Interviewer: What is the target, and where does the binder sit?

Designer: It is glutamate racemase from Prochlorococcus. The binder, a nanobody, covers a patch made mostly of helices and loops, where prolines and methionines lie beside aspartates. Every structure and outcome here is computed, not measured.

Interviewer: The target sequence is: MRIGLFDSGIGGFTVLKKVIKLCPNNSFIYLADTARLPYGIKTTNEIKKIAEEISSWFRYQKIDAFLVACNTTNAIALDILKKNLDIPVFDLIGSAASTIQESRVGVLATPSTVKTKAYTNAILEFKPKTFVIEQPCPAFVPMIEMDNINSDDITDVATGYLQPLLKQKIHSLILGCSHYPLIAPSLRKVLPSSVKLIDPAEALSFKLKLFIDSKTSNYSKNKNFVDLKFYVTSNLKHFPNKAKHWLNVFPEVNLVSLQKKGWVS

The starting nanobody, numbered sequentially rather than by an antibody scheme, is: QVQLVESGGGLVQPRGSLRLSCAASGFTDDIYFWSWYRQAPGKEREMVSTISRSGVLINYSDSVKGRFTISRDNAKNTVYLHMNSLKPEDTAVYYCNAATRYRNPWGQGTQVTVSS

Computed backbone of the complex, before any changes:
């Protein structure tokens, strides 16, 4: 199958890594809108406009399934993506929410994601009596996108963001941005061992696997291969090295423009 | 809550220099990161530079690397952007942003114009 994946930057590598492991022998198209990072501070209208551009671009790629690896785009514009793409769309927020068993749940997310309450609403749809507290984390994406991550600075910031959630005695913590699994070790140092970390990409990956398995015959496959194509909207210079570092691949990376002439409203 | 006020914008000749300032008031102990963004007419707002409160983590966009320098003065709750070798392409409204414990406040912006 040809699978499209969108993230604003390198955070989608955390999703892609899990999906490739569970769903080998597929073709993956990864689009990173690096020119407009960070998404977590953009307005609702800005994100909706971007979602129209993303879905338009992916229609030409002839994909069989689409993965929304950006939590901010998921929170704001999932309906636009589902409406505009006549294929299955798999999301992080709904996938994670369907797996919640704990009665007191924390969420780390971008400011734009928190403002929508998308995680809270999705969790309460499945388990209405759940206590949910969402913490915006404005500093995390900028720090994670830096070339030189200082673990002491990450731990200092994480302590500040986690304090309100720990005061509320959460049982589990959702990593509500695709970038945040990259700093999970730093979060683990601050969190009590009793607090479970939840990566939404795990639930999304299992849902995608079930879909792929339902559409393919159970023939024996003699090869495992992954066909990866990367597209970015800016900064070609650094992106291949990040893919090597996080994914251990040497991809060809293509520059694209998502904006069409005459599409303005 | 943190309130941000930018200053230091203006008109400058190509290859000139300019220093922007952003002064913070309110809960400044909650600031983890300072950022400068810019928005040119008809373009999306883009990141220019970031600095952590420790000063150890610094980032620049490729378009300004080597020409712009970010710094901060924690005693004055102020972040600076030293812009050298200015180009017409640097013409934009420059915004200060802070990453705090709870929110991501913006300043009102300061205009930088590099004559062509």
């Amino acid at each position: 199958m040809r699978i499209g994946l969108f993230d604003s930057g390198i955070g989608g590598f955390t999703v892609l890594k899990k999906v490739i492991k569970l769903c080998p022998n597929n073709s993956f198209i990864y689009l990173a809108d690096t020119a407009r990072l960070p998404y977590g501070i953009k307005t609702t209208n800005e994100i909706k406009k971007i979602a129209e551009e993303i879905s338009s671009w992916f229609r030409y790629q002839k994909i069989d399934a689409f993965l929304v690896a950006c939590n901010t785009t998921n929170a704001i514009a999932l309906d636009i993506l589902k409406k505009n793409l006549d294929i299955p769309v798999f999301d992080l927020i709904g996938s994670a929410a369907s797996t919640i068993q704990e009665s007191r749940v924390g969420v780390l997310a971008t400011p734009s994601t928190v403002k929508t309450k998308a995680y809270t609403n999705a969790i309460l749809e499945f388990k209405p009596k759940t206590f949910v507290i969402e913490q915006p984390c404005p500093a995390f994406v900028p720090m994670i996108e830096m070339d030189n991550i200082n673990s002491d600075d990450i731990t200092d910031v994480a302590t500040g963001y986690l304090q309100p959630l720990l005061k509320q005695k959460i049982h589990s913590l959702i990593l509500g941005c695709s970038h945040y699994p990259l700093i999970a070790p730093s979060l683990r140092k601050v969190l009590p061992s009793s607090v479970k970390l939840i990566d939404p990409a795990e639930a999304l990956s299992f849902k995608l696997k079930l879909f792929i398995d339902s559409k393919t015959s159970n023939y024996s496959k003699n090869k495992n291969f992954v066909d990866l194509k990367f597209y970015v909207t800016s900064n070609l210079k650094h992106f291949p090295n990040k893919a090597k570092h996080w994914l251990n691949v040497f991809p060809e990376v293509n520059l694209v423009s998502l904006q069409k002439k005459g599409w303005v409203s | 809550q943190v309130q941000l006020v930018e200053s230091g914008g203006g008109l400058v000749q190509p290859r000139g220099s300019l220093r922007l300032s952003c002064a913070a008031s309110g809960f400044t102990d909650d600031i983890y990161f300072w950022s400068w963004y810019r928005q040119a007419p008809g373009k999306e707002r883009e990141m220019v530079s970031t600095i952590s409160r420790s000063g150890v983590l610094i980032n620049y966009s490729d378009s300004v690397k080597g020409r712009f320098t970010i710094s901060r003065d924690n005693a004055k709750n102020t972040v600076y952007l030293h812009m050298n070798s200015l180009k017409p392409e640097d013409t934009a409204v420059y915004y200060c942003n802070a990453a705090t414990r709870y929110r991501n406040p913006w300043g009102q912006g300061t205009q930088v114009t590099v004559s062509s």

How do they meet?

Designer: In CDR1, binder Tyr32 rests on target Val157 and Tyr161, and binder Phe33 on target Pro142, Met143 and Met146. CDR2 covers the target from Met143 to Asp156, while CDR3 reaches target Pro138 and Tyr161. Each step edits the parent, the best design so far.

Interviewer: Before I order V56N+L57D+N104T, does it hurt predicted binding?

Designer: Yes, predicted binding suffers, and no reliable pose emerges. Binder Leu57 lies against target Met143, Met146, Ile149, Asn150 and Asp153. An aspartate there might repel that last residue, though the other edits could share the blame.

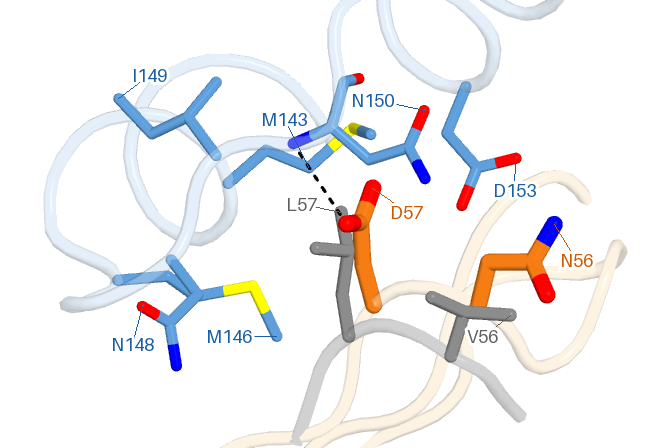
Binder edits L57D+V56N near target Met143, Met146, Asn150 and Asp153, with old side chains gray, new ones orange and target residues blue. These views use one predicted model apiece and draw its polar contacts as dashes; the description keeps to bonds found in a majority of the models.

Interviewer: Is T50I+L57V expected to bind more tightly or more loosely than the parent?

Designer: More loosely, by prediction. Binder Thr50 only grazes target Met146, and valine shortens the well-connected binder Leu57. The variant's placement is uncertain, so lost packing is only a guess.

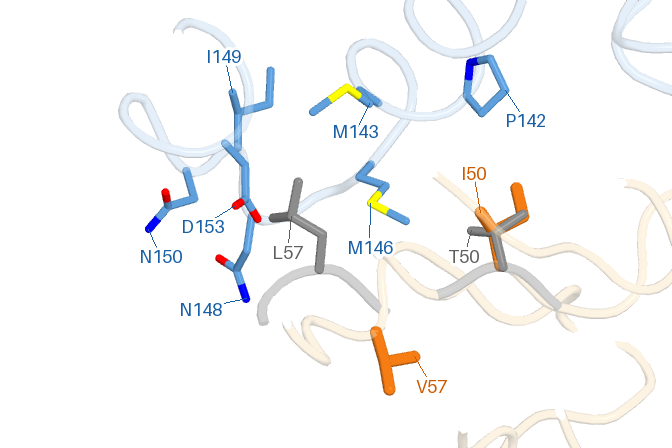
Binder edits L57V+T50I laid onto the parent's pose, near target Met143, Met146 and Ile149.

Interviewer: True or false: S54G+R103K would boost predicted affinity.

Designer: False; predicted affinity goes down. Glycine removes the hydroxyl through which binder Ser54 hydrogen-bonds to target Asp153. That may matter more than changing binder Arg103, which just brushes target Pro138, but there is no dependable pose to check.

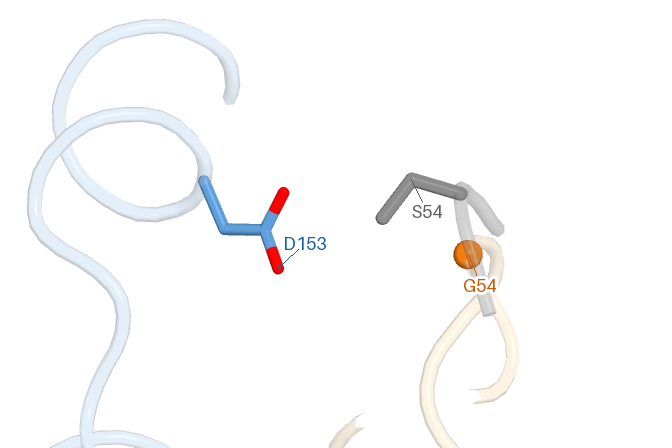
Binder edit S54G beside target Asp153.

Interviewer: Before Y32L+T50W+T100I goes on the order sheet, is it expected to hurt binding?

Designer: Yes, modelled binding suffers, with the pose unresolved. Binder Tyr32 gives up the ring that meets target Val157 and Tyr161, and tryptophan may crowd target Met146. Binder Thr100 bonds to target Tyr161 through its backbone, which isoleucine could in principle preserve.

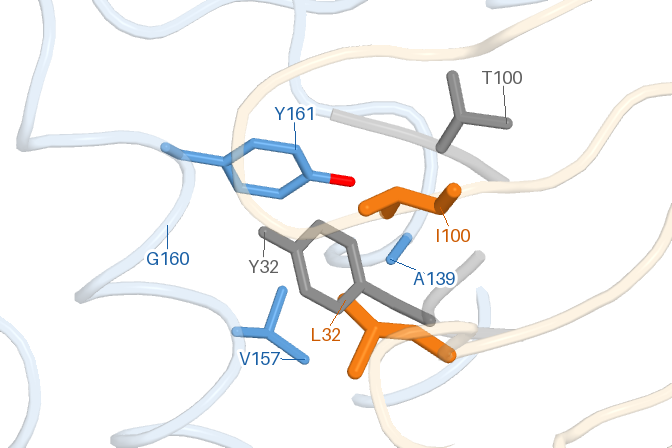
Binder edits Y32L+T100I near target Ala139, Val157 and Tyr161.

Interviewer: Is L57Y+N59Q+A99E predicted to hold more tightly or more loosely?

Designer: More loosely, and the prediction finds no settled pose. Binder Ala99 nestles against target Pro138 and Ala139, plausibly a poor place for a larger, charged glutamate. The other edits both enlarge residues touching target Met146.

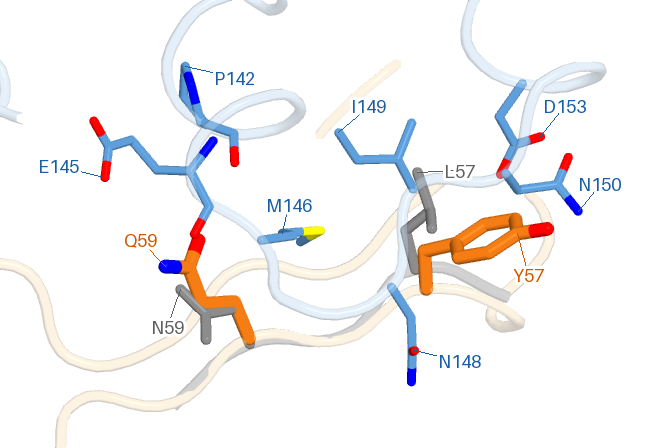
Binder edits L57Y+N59Q laid onto the parent's pose, near target Met146, Asn148 and Ile149.

Interviewer: True or false: R53S+V56R+R103E would raise computed affinity.

Designer: True, computed affinity goes up greatly, and this becomes the parent. Binder position 53 loses its salt bridge to target Asp156. But where binder Val56 merely leans on target Asn150, arginine forms salt bridges with both target Asp153 and Asp156. The positive charge seems better placed, although no edit is isolated. Binder Glu103, like the arginine it replaces, hardly meets the target.

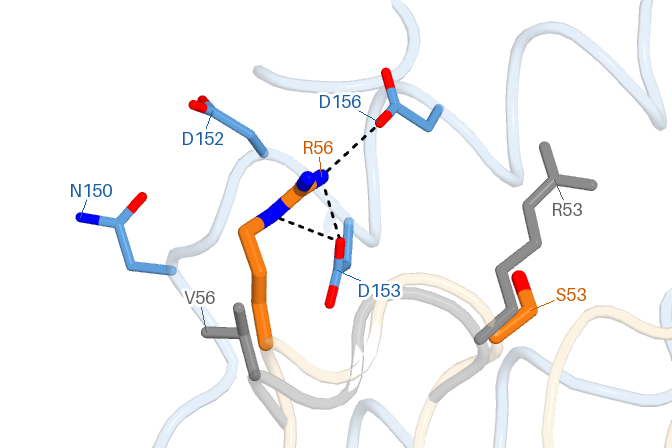
Binder edits V56R+R53S near target Asn150, Asp152, Asp153 and Asp156.

Interviewer: Before I order F33Y+L57Y, does it harm modelled binding?

Designer: Yes, modelled binding weakens. Binder Tyr33 gains a hydrogen bond to the backbone of target Pro138 but leaves target Met146. Binder Tyr57 keeps only target Met146, losing leucine's contact with target Met143 and its backbone bond to target Asp153. The ring may be too bulky for CDR2 to sit close.

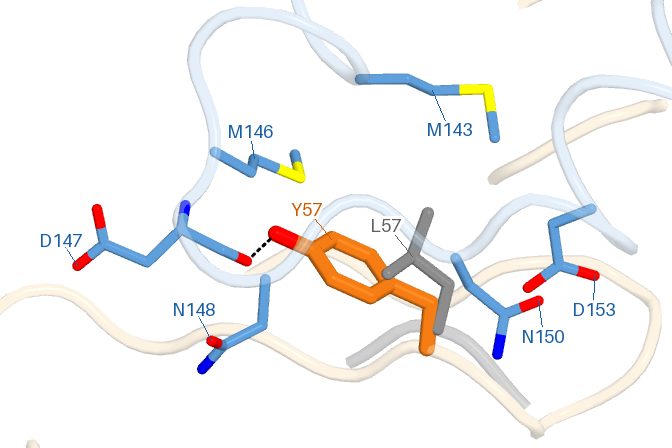
Binder edit L57Y near target Met143, Met146 and Asp153.

Interviewer: Is Y32G+I58S+Y102D modelled as tighter or looser than the parent?

Designer: Far looser, with no trustworthy predicted pose. Two binder rings disappear: Tyr32 from target Val157 and Tyr161, and Tyr102 from target Pro136. Those losses probably outweigh that of binder Ile58, which only skims target Met146.

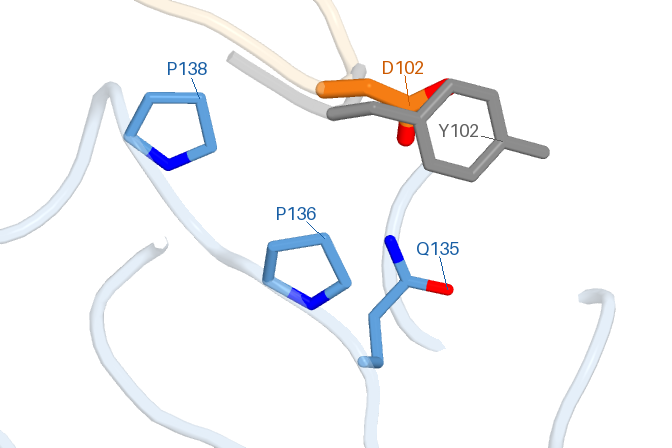
Binder edit Y102D near target Gln135, Pro136 and Pro138.

Interviewer: True or false: S52N+R56F+R101Y would boost expected affinity.

Designer: False; expected affinity falls sharply. Phenylalanine cannot make binder Arg56's salt bridges. The hydrogen bonds from binder Ser52 to target Asp153 and from binder Arg101 to the backbone of target Gly160 are also at risk, but the pose is too uncertain to tell.

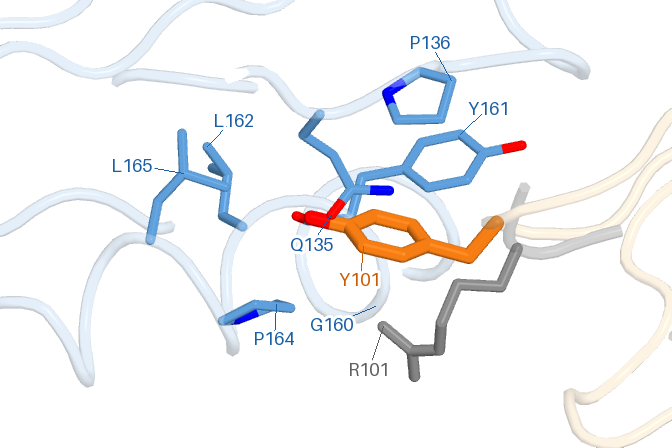
Binder edit R101Y laid onto the parent's pose, near target Gln135, Gly160 and Tyr161.

Interviewer: Before I put down Y32R+R56P+E103K, does it hurt predicted binding?

Designer: Yes, predicted binding suffers badly, and no clear pose remains. Binder Arg56 again loses its charge, this time to a proline that restricts the backbone. Replacing binder Tyr32 also brings a charge toward target Val157 and Tyr161, which probably prefer a ring.

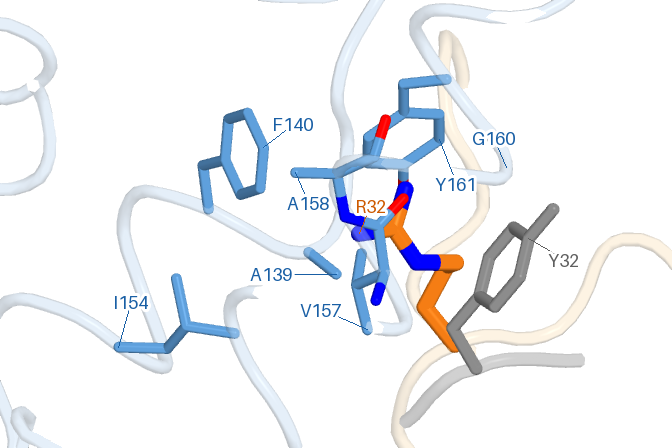
Binder edit Y32R laid onto the parent's pose, near target Ala139, Val157 and Tyr161.

Interviewer: Is L57T+Y102R computed to bind more tightly or more loosely?

Designer: More tightly in the prediction, so both edits carry forward. Binder Thr57 trades leucine's contacts with the target methionines for target Ile149, and adds hydrogen bonds to target Asp153 and the backbone of target Asn150. Binder position 102 lets go of target Pro136, and some framework contacts vanish. The new hydroxyl is the likelier source of the gain.

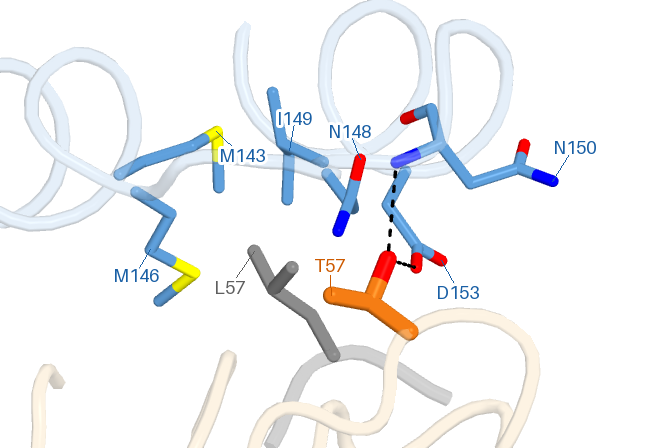
Binder edit L57T near target Ile149, Asn150 and Asp153.

Interviewer: True or false: R56P+R102Y+N104S would lift modelled affinity.

Designer: False; modelled affinity drops steeply. Binder Pro56 touches target Asn150 but makes neither salt bridge. Binder Ser54 loses its bond to target Asp153, and binder Thr57 its bond to target Asn150, suggesting a wider disturbance of CDR2. Binder Tyr102 recovers target Pro136, while binder Ser104 lacks asparagine's bond to the backbone of target Pro138.

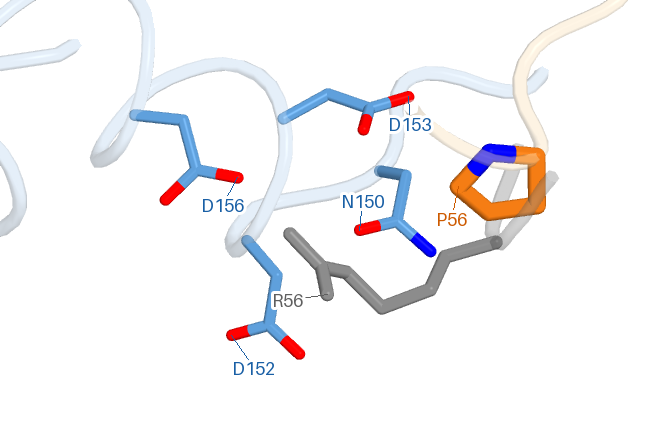
Binder edit R56P near target Asn150, Asp153 and Asp156.

Interviewer: Before I order F33W+T57S, is it expected to hurt binding?

Designer: No, it is actually predicted to help, and it becomes the parent. Binder Trp33 keeps target Met143 and Met146 and exchanges target Pro142 for Ile149. Binder Ser57 retains threonine's hydrogen bonds without the methyl group, perhaps leaving room for the larger ring. Binder Met47 now meets target Met146, and the backbone of binder Ile58 bonds to target Asn148. The credit belongs to the pair.

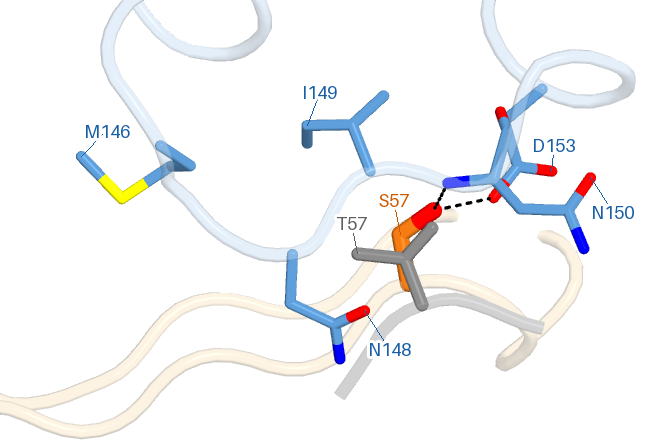
Binder edit T57S near target Asn148, Ile149, Asn150 and Asp153.

Interviewer: Is Y32W+R102M+N104Y predicted to be tighter or looser?

Designer: Looser, by prediction. Binder Trp32 keeps tyrosine's contacts and adds target Gly160, and binder Met102 settles on target Pro136. However, binder Tyr104 moves to target Pro142, abandoning target Ile41 and the bond to target Pro138, which binder Ala99 also leaves. Those losses may outweigh the added packing.

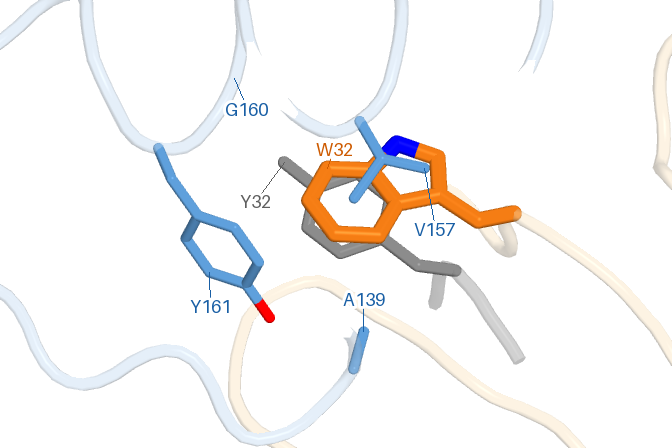
Binder edit Y32W near target Ala139, Val157, Gly160 and Tyr161.

Interviewer: Which design comes out best overall?

Designer: The one carrying F33W+R53S+V56R+L57S+Y102R+R103E. It is predicted to bind far better than the start, with a confidently modelled interface. Its sequence is: QVQLVESGGGLVQPRGSLRLSCAASGFTDDIYWWSWYRQAPGKEREMVSTISSSGRSINYSDSVKGRFTISRDNAKNTVYLHMNSLKPEDTAVYYCNAATRRENPWGQGTQVTVSS

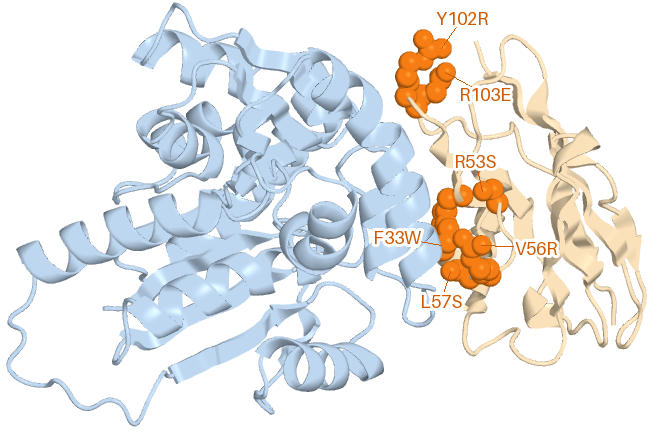
The whole final complex, with the target pale blue, the binder pale orange and side chains that differ from the start as orange spheres.

Interviewer: What does this target want from a binder?

Designer: The predictions favor a CDR2 matched to its acidic patch: arginine at binder position 56 for target Asp153 and Asp156, and small hydroxyl side chains at binder positions 52, 54 and 57 around target Asp153. They favor rings in CDR1, with binder Tyr32 against target Val157 and Tyr161, and binder Trp33 against the target methionines and Ile149. Beside target Pro138, they keep the small binder Ala99 and the hydrogen-bonding binder Asn104.

Because the edits come in groups, the warnings are inferences. In the binder, avoid proline or phenylalanine at 56, aspartate, valine or tyrosine at 57, losing the ring at 32, and replacing Asn104.